Designing a minibinder against a Mov34/MPN/PAD-1 family protein

The target is a Mov34/MPN/PAD-1 family protein from Gammaproteobacteria.

Target sequence: MDAITPENLKTMFEHGVRQYPQECCGMLFSNGGVHQATNIQQQLHEQNPEVYERGADMGYAFSISDIKLLANSFETPNPAVVIYHSHPDVGAYFSEEDKSKALFCGEPVYPVSYLVLDIRKGAPFGAKLFHFFDSDFHCTETFDEEGRRVNQLRTMST

Starting binder sequence: MSRARRRIRRLYAKAREIVRDAKRKGIPLRKVFSPAKKQQVYDIIIQVFDDSEAAEELFEEIVRYR

Computed backbone of the complex, before any changes:
Amino acid sequence: MDAITPENLKTMFEHGVRQYPQECCGMLFSNGGVHQATNIQQQLHEQNPEVYERGADMGYAFSISDIKLLANSFETPNPAVVIYHSHPDVGAYFSEEDKSKALFCGEPVYPVSYLVLDIRKGAPFGAKLFHFFDSDFHCTETFDEEGRRVNQLRTMST
Amino acid sequence: MSRARRRIRRLYAKAREIVRDAKRKGIPLRKVFSPAKKQQVYDIIIQVFDDSEAAEELFEEIVRYR
Repeated sequence: MDAITPENLKTMFEHGVRQYPQECCGMLFSNGGVHQATNIQQQLHEQNPEVYERGADMGYAFSISDIKLLANSFETPNPAVVIYHSHPDVGAYFSEEDKSKALFCGEPVYPVSYLVLDIRKGAPFGAKLFHFFDSDFHCTETFDEEGRRVNQLRTMST
Repeated sequence: MSRARRRIRRLYAKAREIVRDAKRKGIPLRKVFSPAKKQQVYDIIIQVFDDSEAAEELFEEIVRYR
């Protein structure tokens, strides 16, 4: 089952547009539910810029309550399956910073895929899904600005 | 315990070993973890402990340059 649908991707795009030019962040659960999180990166940056050098225009961070929501979901029949965030004006790619946040000692912190929303000049331009396998993140699906798949895997046999 | 929970506990153990090794070598913790890695360590700690107050105290001891 694909948890990403045109309907919930539209919700995620709208979240990214509302937060532009800052990054949005959130979660998609296996039932298709979207949790639109509050990106606390700007607060962290303003409170301690020597530690948190990036603002919310170049990074994202979940609150404590949202990290606990994410963690607790894996103990339920409705786990998180995607973490999403937006890239304002730079395109949907999985950066070294994104990889660094997703990995600890070379292995994924969470058993999720990462969806990057391409938001340019306050409008959605598409999204890409990244998954960790073969020791790196790979783009497994591409979506247009209307949330339709343009490049997707058809089977898991190979 | 789920596979996700077991993974988090394993990553927590790795993070503690890194901190202990840095302390033994006299390396400041700010040089051990980049800002992104400090955030990840915090996120790992709060997932291991149900009591967020205890997790906050432990994070301050591990990451706040000890």

Binding has not been measured, and every structure and outcome here is a computational prediction.

The first design makes two substitutions in the binder, Ile8Phe in helix 1 and Ile46Tyr in helix 2, and it underperforms the starting sequence in silico. Phe8 trades the target's Val109 for Phe74 and Tyr110. Tyr46 gives up the isoleucine's hydrophobic contact with target Ile64 and Ile67, and neighbouring Gln47 loses its hydrogen bond to target Tyr110. The rings may be too bulky here, and the starting sequence remains the incumbent.

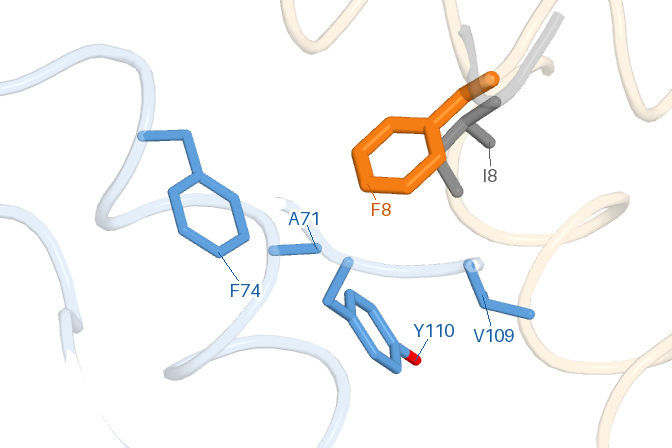
Ile8Phe, with the old side chain in gray, the new one in orange and target Ala71, Phe74, Val109 and Tyr110 in blue. These views use one predicted model apiece and draw its polar contacts as dashes; the description keeps to bonds found in a majority of the models.

Ser2Lys, Lys14Met and Ile46Gly together underperform by a wide margin. In the incumbent, Ser2 hydrogen-bonds to target Glu75, Lys14 forms a salt bridge with target Glu107, and Ile46 lies against the target's isoleucines. The variant cannot be placed reliably on the target, so I can only infer that losing this chemistry is the cause.

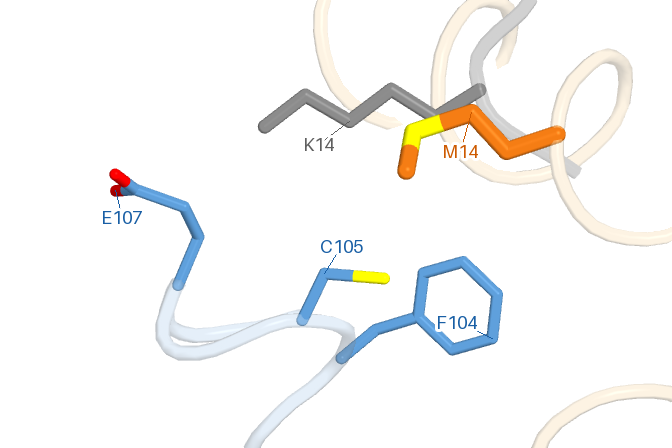
Lys14Met beside target Phe104, Cys105 and Glu107.

With Arg7Gln in helix 1 and Ala36His in helix 2, the design roughly matches the incumbent. Gln7 keeps the arginine's hydrogen bond to the backbone of target Pro108, so that bond apparently needs no charge. His36 hydrogen-bonds to target Glu97, which alanine only grazes, but there is no net gain and neither substitution is kept.

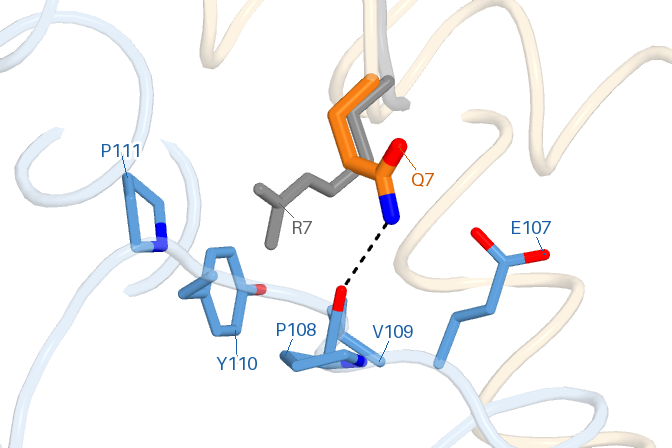
Arg7Gln with the target loop from Glu107 to Pro111.

Combining Lys37Leu and Val41Ala in helix 2 with Glu57Arg in helix 3 gives a design that underperforms in silico. Leu37 reaches target Phe104 but cannot replace the lysine's hydrogen bonds to the target backbone at Ser100 and Leu103. The shorter Ala41 all but loses that same ring, and position 57 stays off the interface. I suspect the helix 2 changes, though neither is isolated.

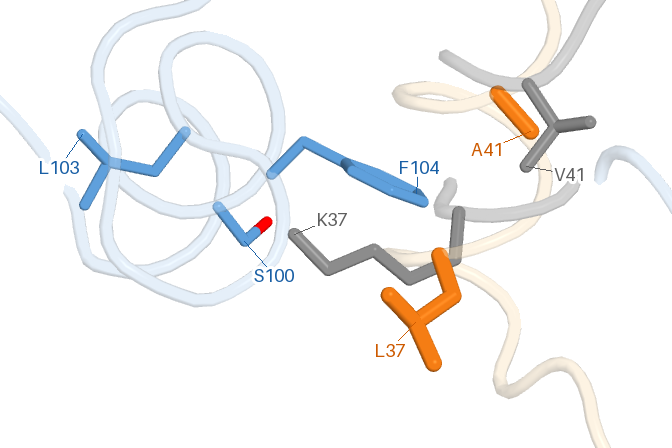
Lys37Leu and Val41Ala near target Ser100, Leu103 and Phe104.

Arg16Met in helix 1 and Gln39Arg in helix 2 outperform the incumbent in silico, and both are carried forward. Gln39 only brushes target Leu44 and Tyr52, whereas the longer arginine lies against that tyrosine and hydrogen-bonds to the backbone of target Phe62. Binder Gln40 loses its packing with target Lys101. Position 16 has no lasting target contact, so Arg39 is the likelier contributor.

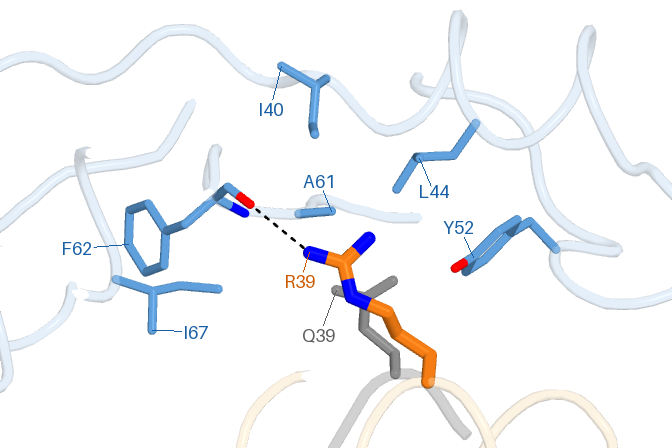
Gln39Arg among target residues including Leu44, Tyr52 and Phe62.

The design carrying Gln40Asp in helix 2 and Val63Ala in helix 3 underperforms heavily. Gln40 hydrogen-bonds to the target backbone at Ser100, Lys101 and Leu103 and rests on target Phe104. Aspartate is shorter and has no amide to donate to backbone carbonyls, and in this sequence it scarcely reaches the target. Position 63 has no steady contact either way.

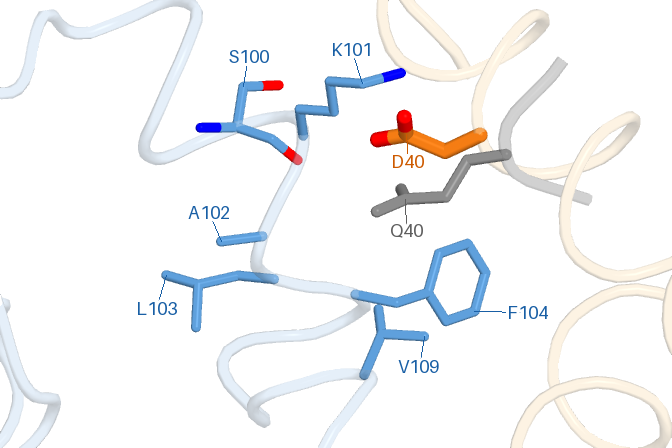
Gln40Asp with target Ser100 through Phe104 and Val109.

Pairing Ser2Lys with Lys37Leu leaves the binder far underperforming the incumbent. Lys2, in the N-terminal loop, loses the serine's hydrogen bond to target Glu75 and forms no salt bridge despite its complementary charge. Leu37 again exchanges backbone hydrogen bonds for contact with target Phe104. Binder Arg39 shifts to target Val51 and Glu97, which evidently does not compensate.

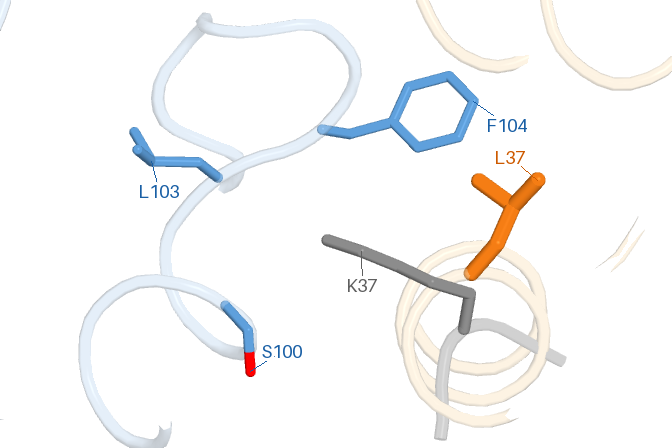
Lys37Leu beside target Ser100, Leu103 and Phe104.

Arg39Phe and Gln47Trp, both in helix 2, underperform in silico. Phe39 still meets target Tyr52 but cannot hydrogen-bond to the target backbone at Phe62. Trp47 picks up target Phe74 while giving up target Ile67 and the hydrogen bond to Tyr110. Aromatic surface seems a poor exchange for side chains that can both pack and hydrogen-bond here.

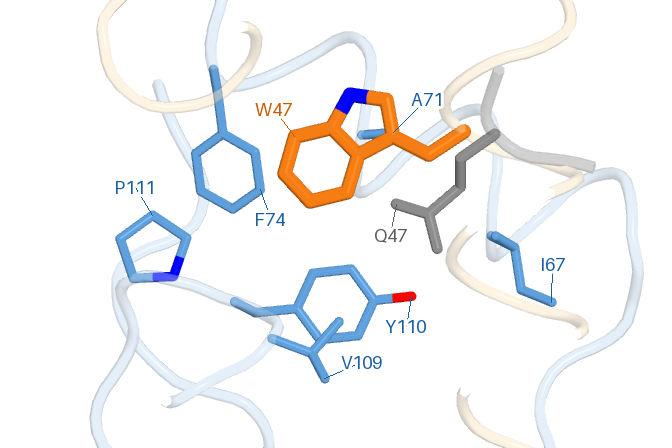
Gln47Trp among target residues including Ile67, Ala71, Phe74 and Tyr110.

When Ile8Val accompanies Arg39Phe, the design underperforms. Ile8 is by now only lightly in touch with target Val109 and Tyr110, and valine loses even that. Phe39 contacts target Tyr52 and Lys101, again without the backbone bond. The repeated result points toward a preference for arginine at 39, although each phenylalanine design contains another change.

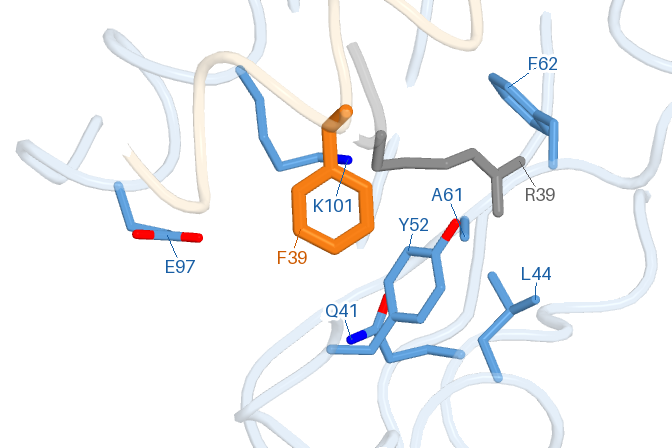
Arg39Phe with target residues including Tyr52, Phe62, Glu97 and Lys101.

Asp21Asn in helix 1 and Gln40Asn in helix 2 come out about level with the incumbent and are not adopted. Position 21 is off the interface. Asn40 retains target Phe104 and the backbone bonds to target Ser100 and Leu103, although binder Lys37 loses its own bonds there. The shorter amide appears able to do much of glutamine's job.

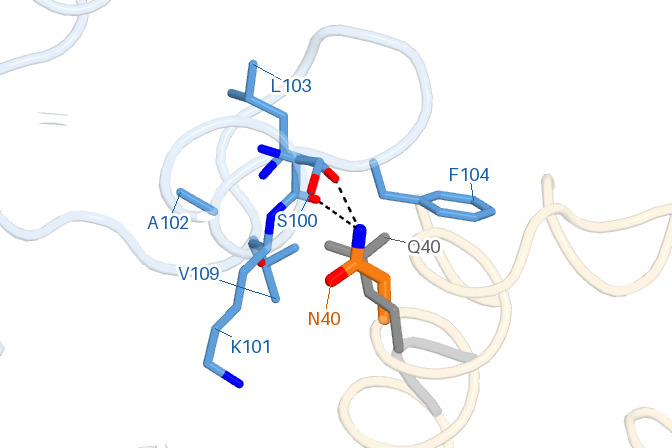
Gln40Asn alongside target Ser100 through Phe104 and Val109.

Lys37Gln, Gln40Asp and Val63Ala together outperform in silico, making this design the incumbent. Gln37 and Asp40 abandon the backbone bonds and settle against target Phe104, with Asp40 also reaching target Val109. Ala63 just grazes target Val51. Binder Lys38 now contacts that valine, while binder Arg39 bonds to its backbone and forms a salt bridge with target Glu97.

Only Lys37Gln separates this design from the Gln40Asp and Val63Ala pair that fares so badly, so it accounts for the reversal in this background. Perhaps removing the lysine lets helix 2 sit in a way that accommodates aspartate. A substitution's value can depend sharply on its neighbours.

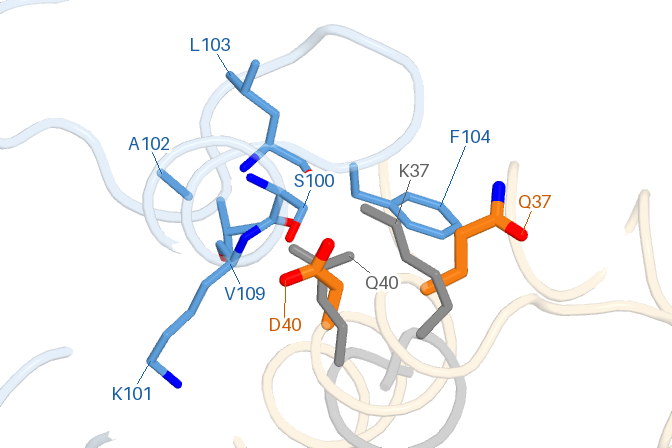
Gln40Asp and Lys37Gln with target Ser100 through Phe104 and Val109.

A design with Val41Ala and Tyr42Arg in helix 2 and Ser52Asp in helix 3 underperforms severely. Ala41 loses target Phe104 altogether, and Arg42 skims several target residues without engaging any firmly. Asp52 gains a salt bridge with target Lys68, but the design is rejected nonetheless. Lost hydrophobic cover on the phenylalanine is a plausible cause, consistent with the earlier Val41Ala design.

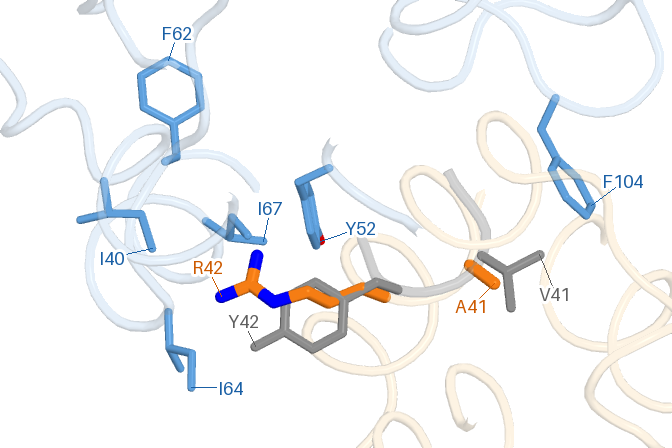
Tyr42Arg and Val41Ala with target residues including Tyr52, Ile64, Ile67 and Phe104.

Tyr42Leu, together with Tyr65Phe in the C-terminal loop, underperforms the incumbent. Position 42 is marginal to the interface with either side chain. Without its hydroxyl, residue 65 moves from the target's polar Asn48 to Val51, and binder Lys38 loses its contact with that valine. These small shifts do not clearly explain the result.

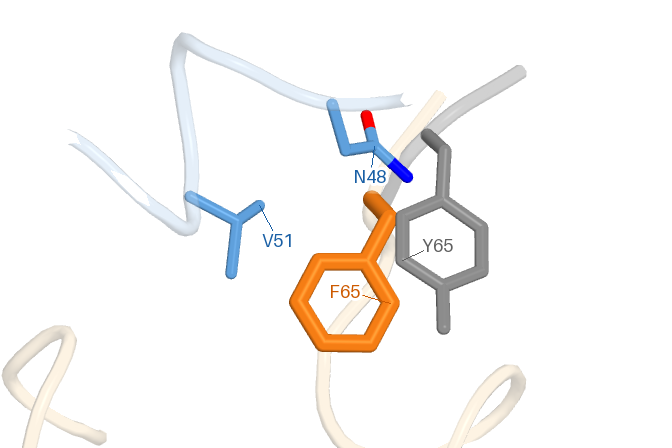
Tyr65Phe near target Asn48 and Val51.

With Ala15Ile in helix 1 and Ser52Asp in helix 3, the binder outperforms the incumbent in silico, and both substitutions are kept. Ile15 offers more hydrophobic surface to target Phe104 than alanine does. Asp52 turns a glancing contact into a salt bridge with target Lys68, and binder Ser2 and Arg5 add contacts around target Asn72 and Glu75. Some helix 2 contacts are lost. Both substitutions make chemical sense, but their contributions cannot be separated.

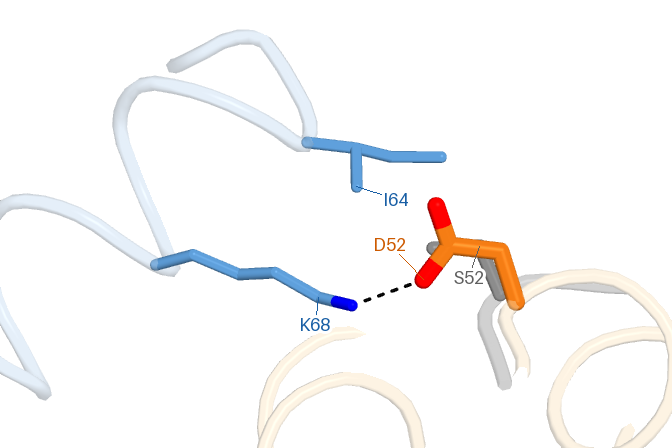
Ser52Asp beside target Ile64 and Lys68.

Leu11Gln, Tyr42Arg and Phe59Trp, one in each helix, underperform in silico. Leu11 lies against target Glu107 and Val109, and glutamine replaces that packing with a hydrogen bond to the backbone of target Pro108. Arg42 remains peripheral, while Trp59 gains contact with target Val51. The new contacts may not repay the loss of the leucine's nonpolar fit.

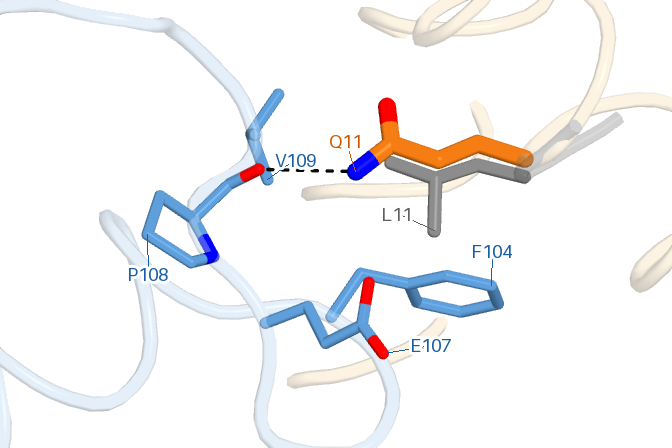
Leu11Gln with target Phe104, Glu107, Pro108 and Val109.

Leu11Gln also appears with Asp50Glu, in the loop after helix 2, and this design underperforms. Gln11 bonds to the target backbone at Pro108 and Val109, but binder Ser2, Ala4 and Arg5 each lose an interaction. Either acid at position 50 only brushes target Lys68, which strengthens the inference that position 11 prefers a hydrophobic side chain.

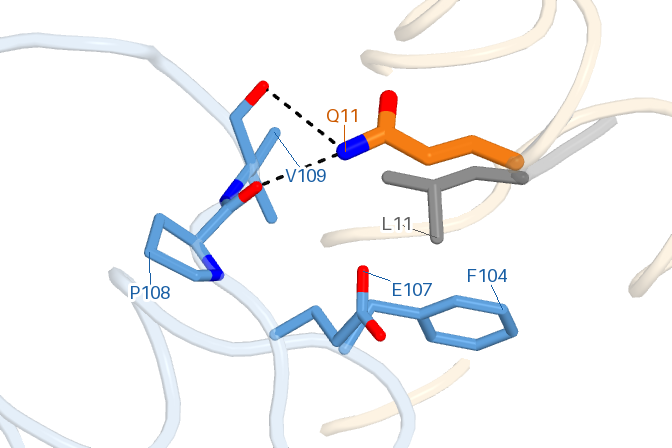
Leu11Gln beside target Phe104 and the stretch from Glu107 to Val109.

Near the C-terminus, Phe59Trp and Arg64Asn yield a design that underperforms the incumbent. Trp59 again reaches target Val51, where phenylalanine has no lasting contact, and position 64 stays clear of the target. The contacts do not account for this outcome.

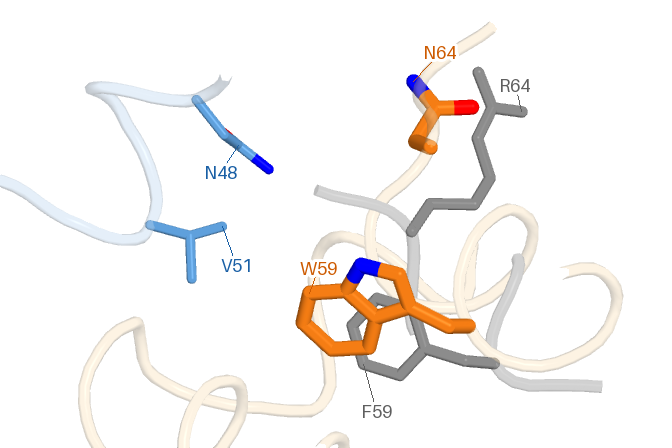
Phe59Trp and Arg64Asn with target Asn48 and Val51.

Arg10Phe and Lys14Pro in helix 1, with Lys38Asp in helix 2, underperform drastically in silico. No dependable binding arrangement emerges, so the explanation rests on the incumbent. There Lys14 touches target Cys105 and pairs with Glu107, Arg10 lies near the same glutamate, and Lys38 contacts target Val51. Proline removes the salt-bridging group and probably distorts the helix as well.

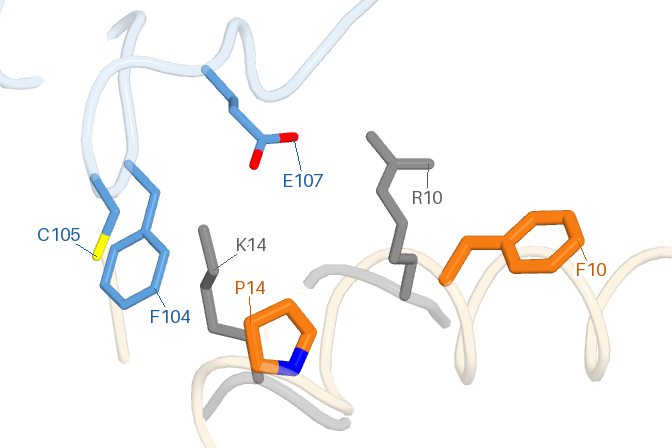
Arg10Phe and Lys14Pro, overlaid on the incumbent's pose, with target Phe104, Cys105 and Glu107.

Tyr42Arg and Asp43Glu, adjacent in helix 2, perform about on a par with the incumbent, which stays. Arg42 again makes only glancing contact. The longer Glu43 keeps target Ile67 and adds a salt bridge to target Lys101 and a hydrogen bond to target Tyr110. Binder Leu11 and Tyr65 lose contact with target Glu107 and Asn48 respectively, which may offset the gains.

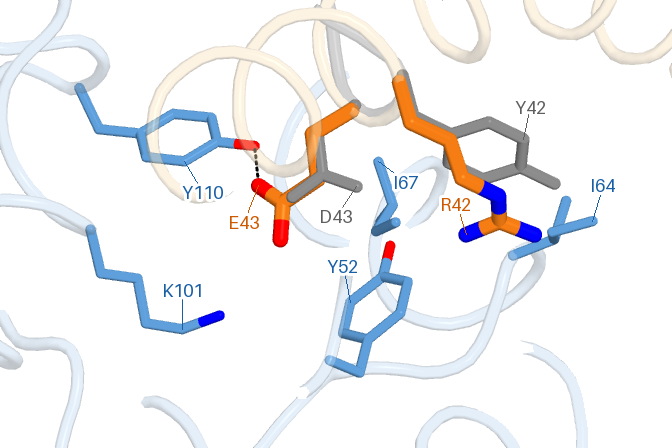
Asp43Glu and Tyr42Arg with target Tyr52, Ile64, Ile67, Lys101 and Tyr110.

The best design overall carries Ala15Ile, Arg16Met, Lys37Gln, Gln39Arg, Gln40Asp, Ser52Asp and Val63Ala. It far outperforms the starting binder in silico, and its interface is predicted with confidence.

Its sequence is: MSRARRRIRRLYAKIMEIVRDAKRKGIPLRKVFSPAQKRDVYDIIIQVFDDDEAAEELFEEIARYR

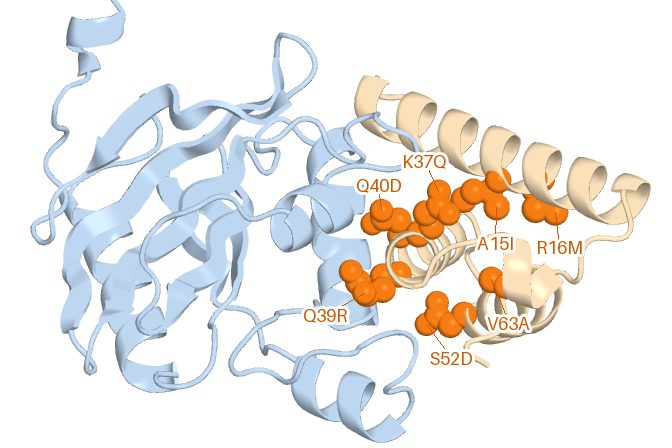
The whole final complex, with the target in pale blue, the binder in pale orange and the side chains that differ from the start as orange spheres.

The predictions favor a binder that surrounds the target's Phe104, using aliphatic side chains at binder positions 15, 41 and 44, with Gln37 and Asp40 alongside. They also favor nonpolar contact from binder Leu11 to target Val109, from binder Ala4 to target Phe74 and Pro111, and from binder Ile46 to target Ile64 and Ile67. Binder positions 39 and 47 appear to suit side chains that both pack and hydrogen-bond: arginine at target Val51 and Tyr52, and glutamine at target Tyr110. Around these, the favored charges are complementary, with binder Arg5, Lys14, Arg39 and Asp52 facing target Glu75, Glu107, Glu97 and Lys68 respectively, and binder Ser2 adding a hydrogen-bonding partner for that first glutamate.

The predictions disfavor designs that shrink binder Val41, make Leu11 polar, replace Ile46 with glycine or tyrosine, or place aromatics at 39 and 47, lysine at 2, leucine at 37, tryptophan at 59 or proline within helix 1. These substitutions all come in combinations, so each warning is an inference. Aspartate at binder position 40 is favored with Gln37 and strongly disfavored with Lys37, so those positions are best chosen together, and an added contact alone is no assurance of better predicted binding.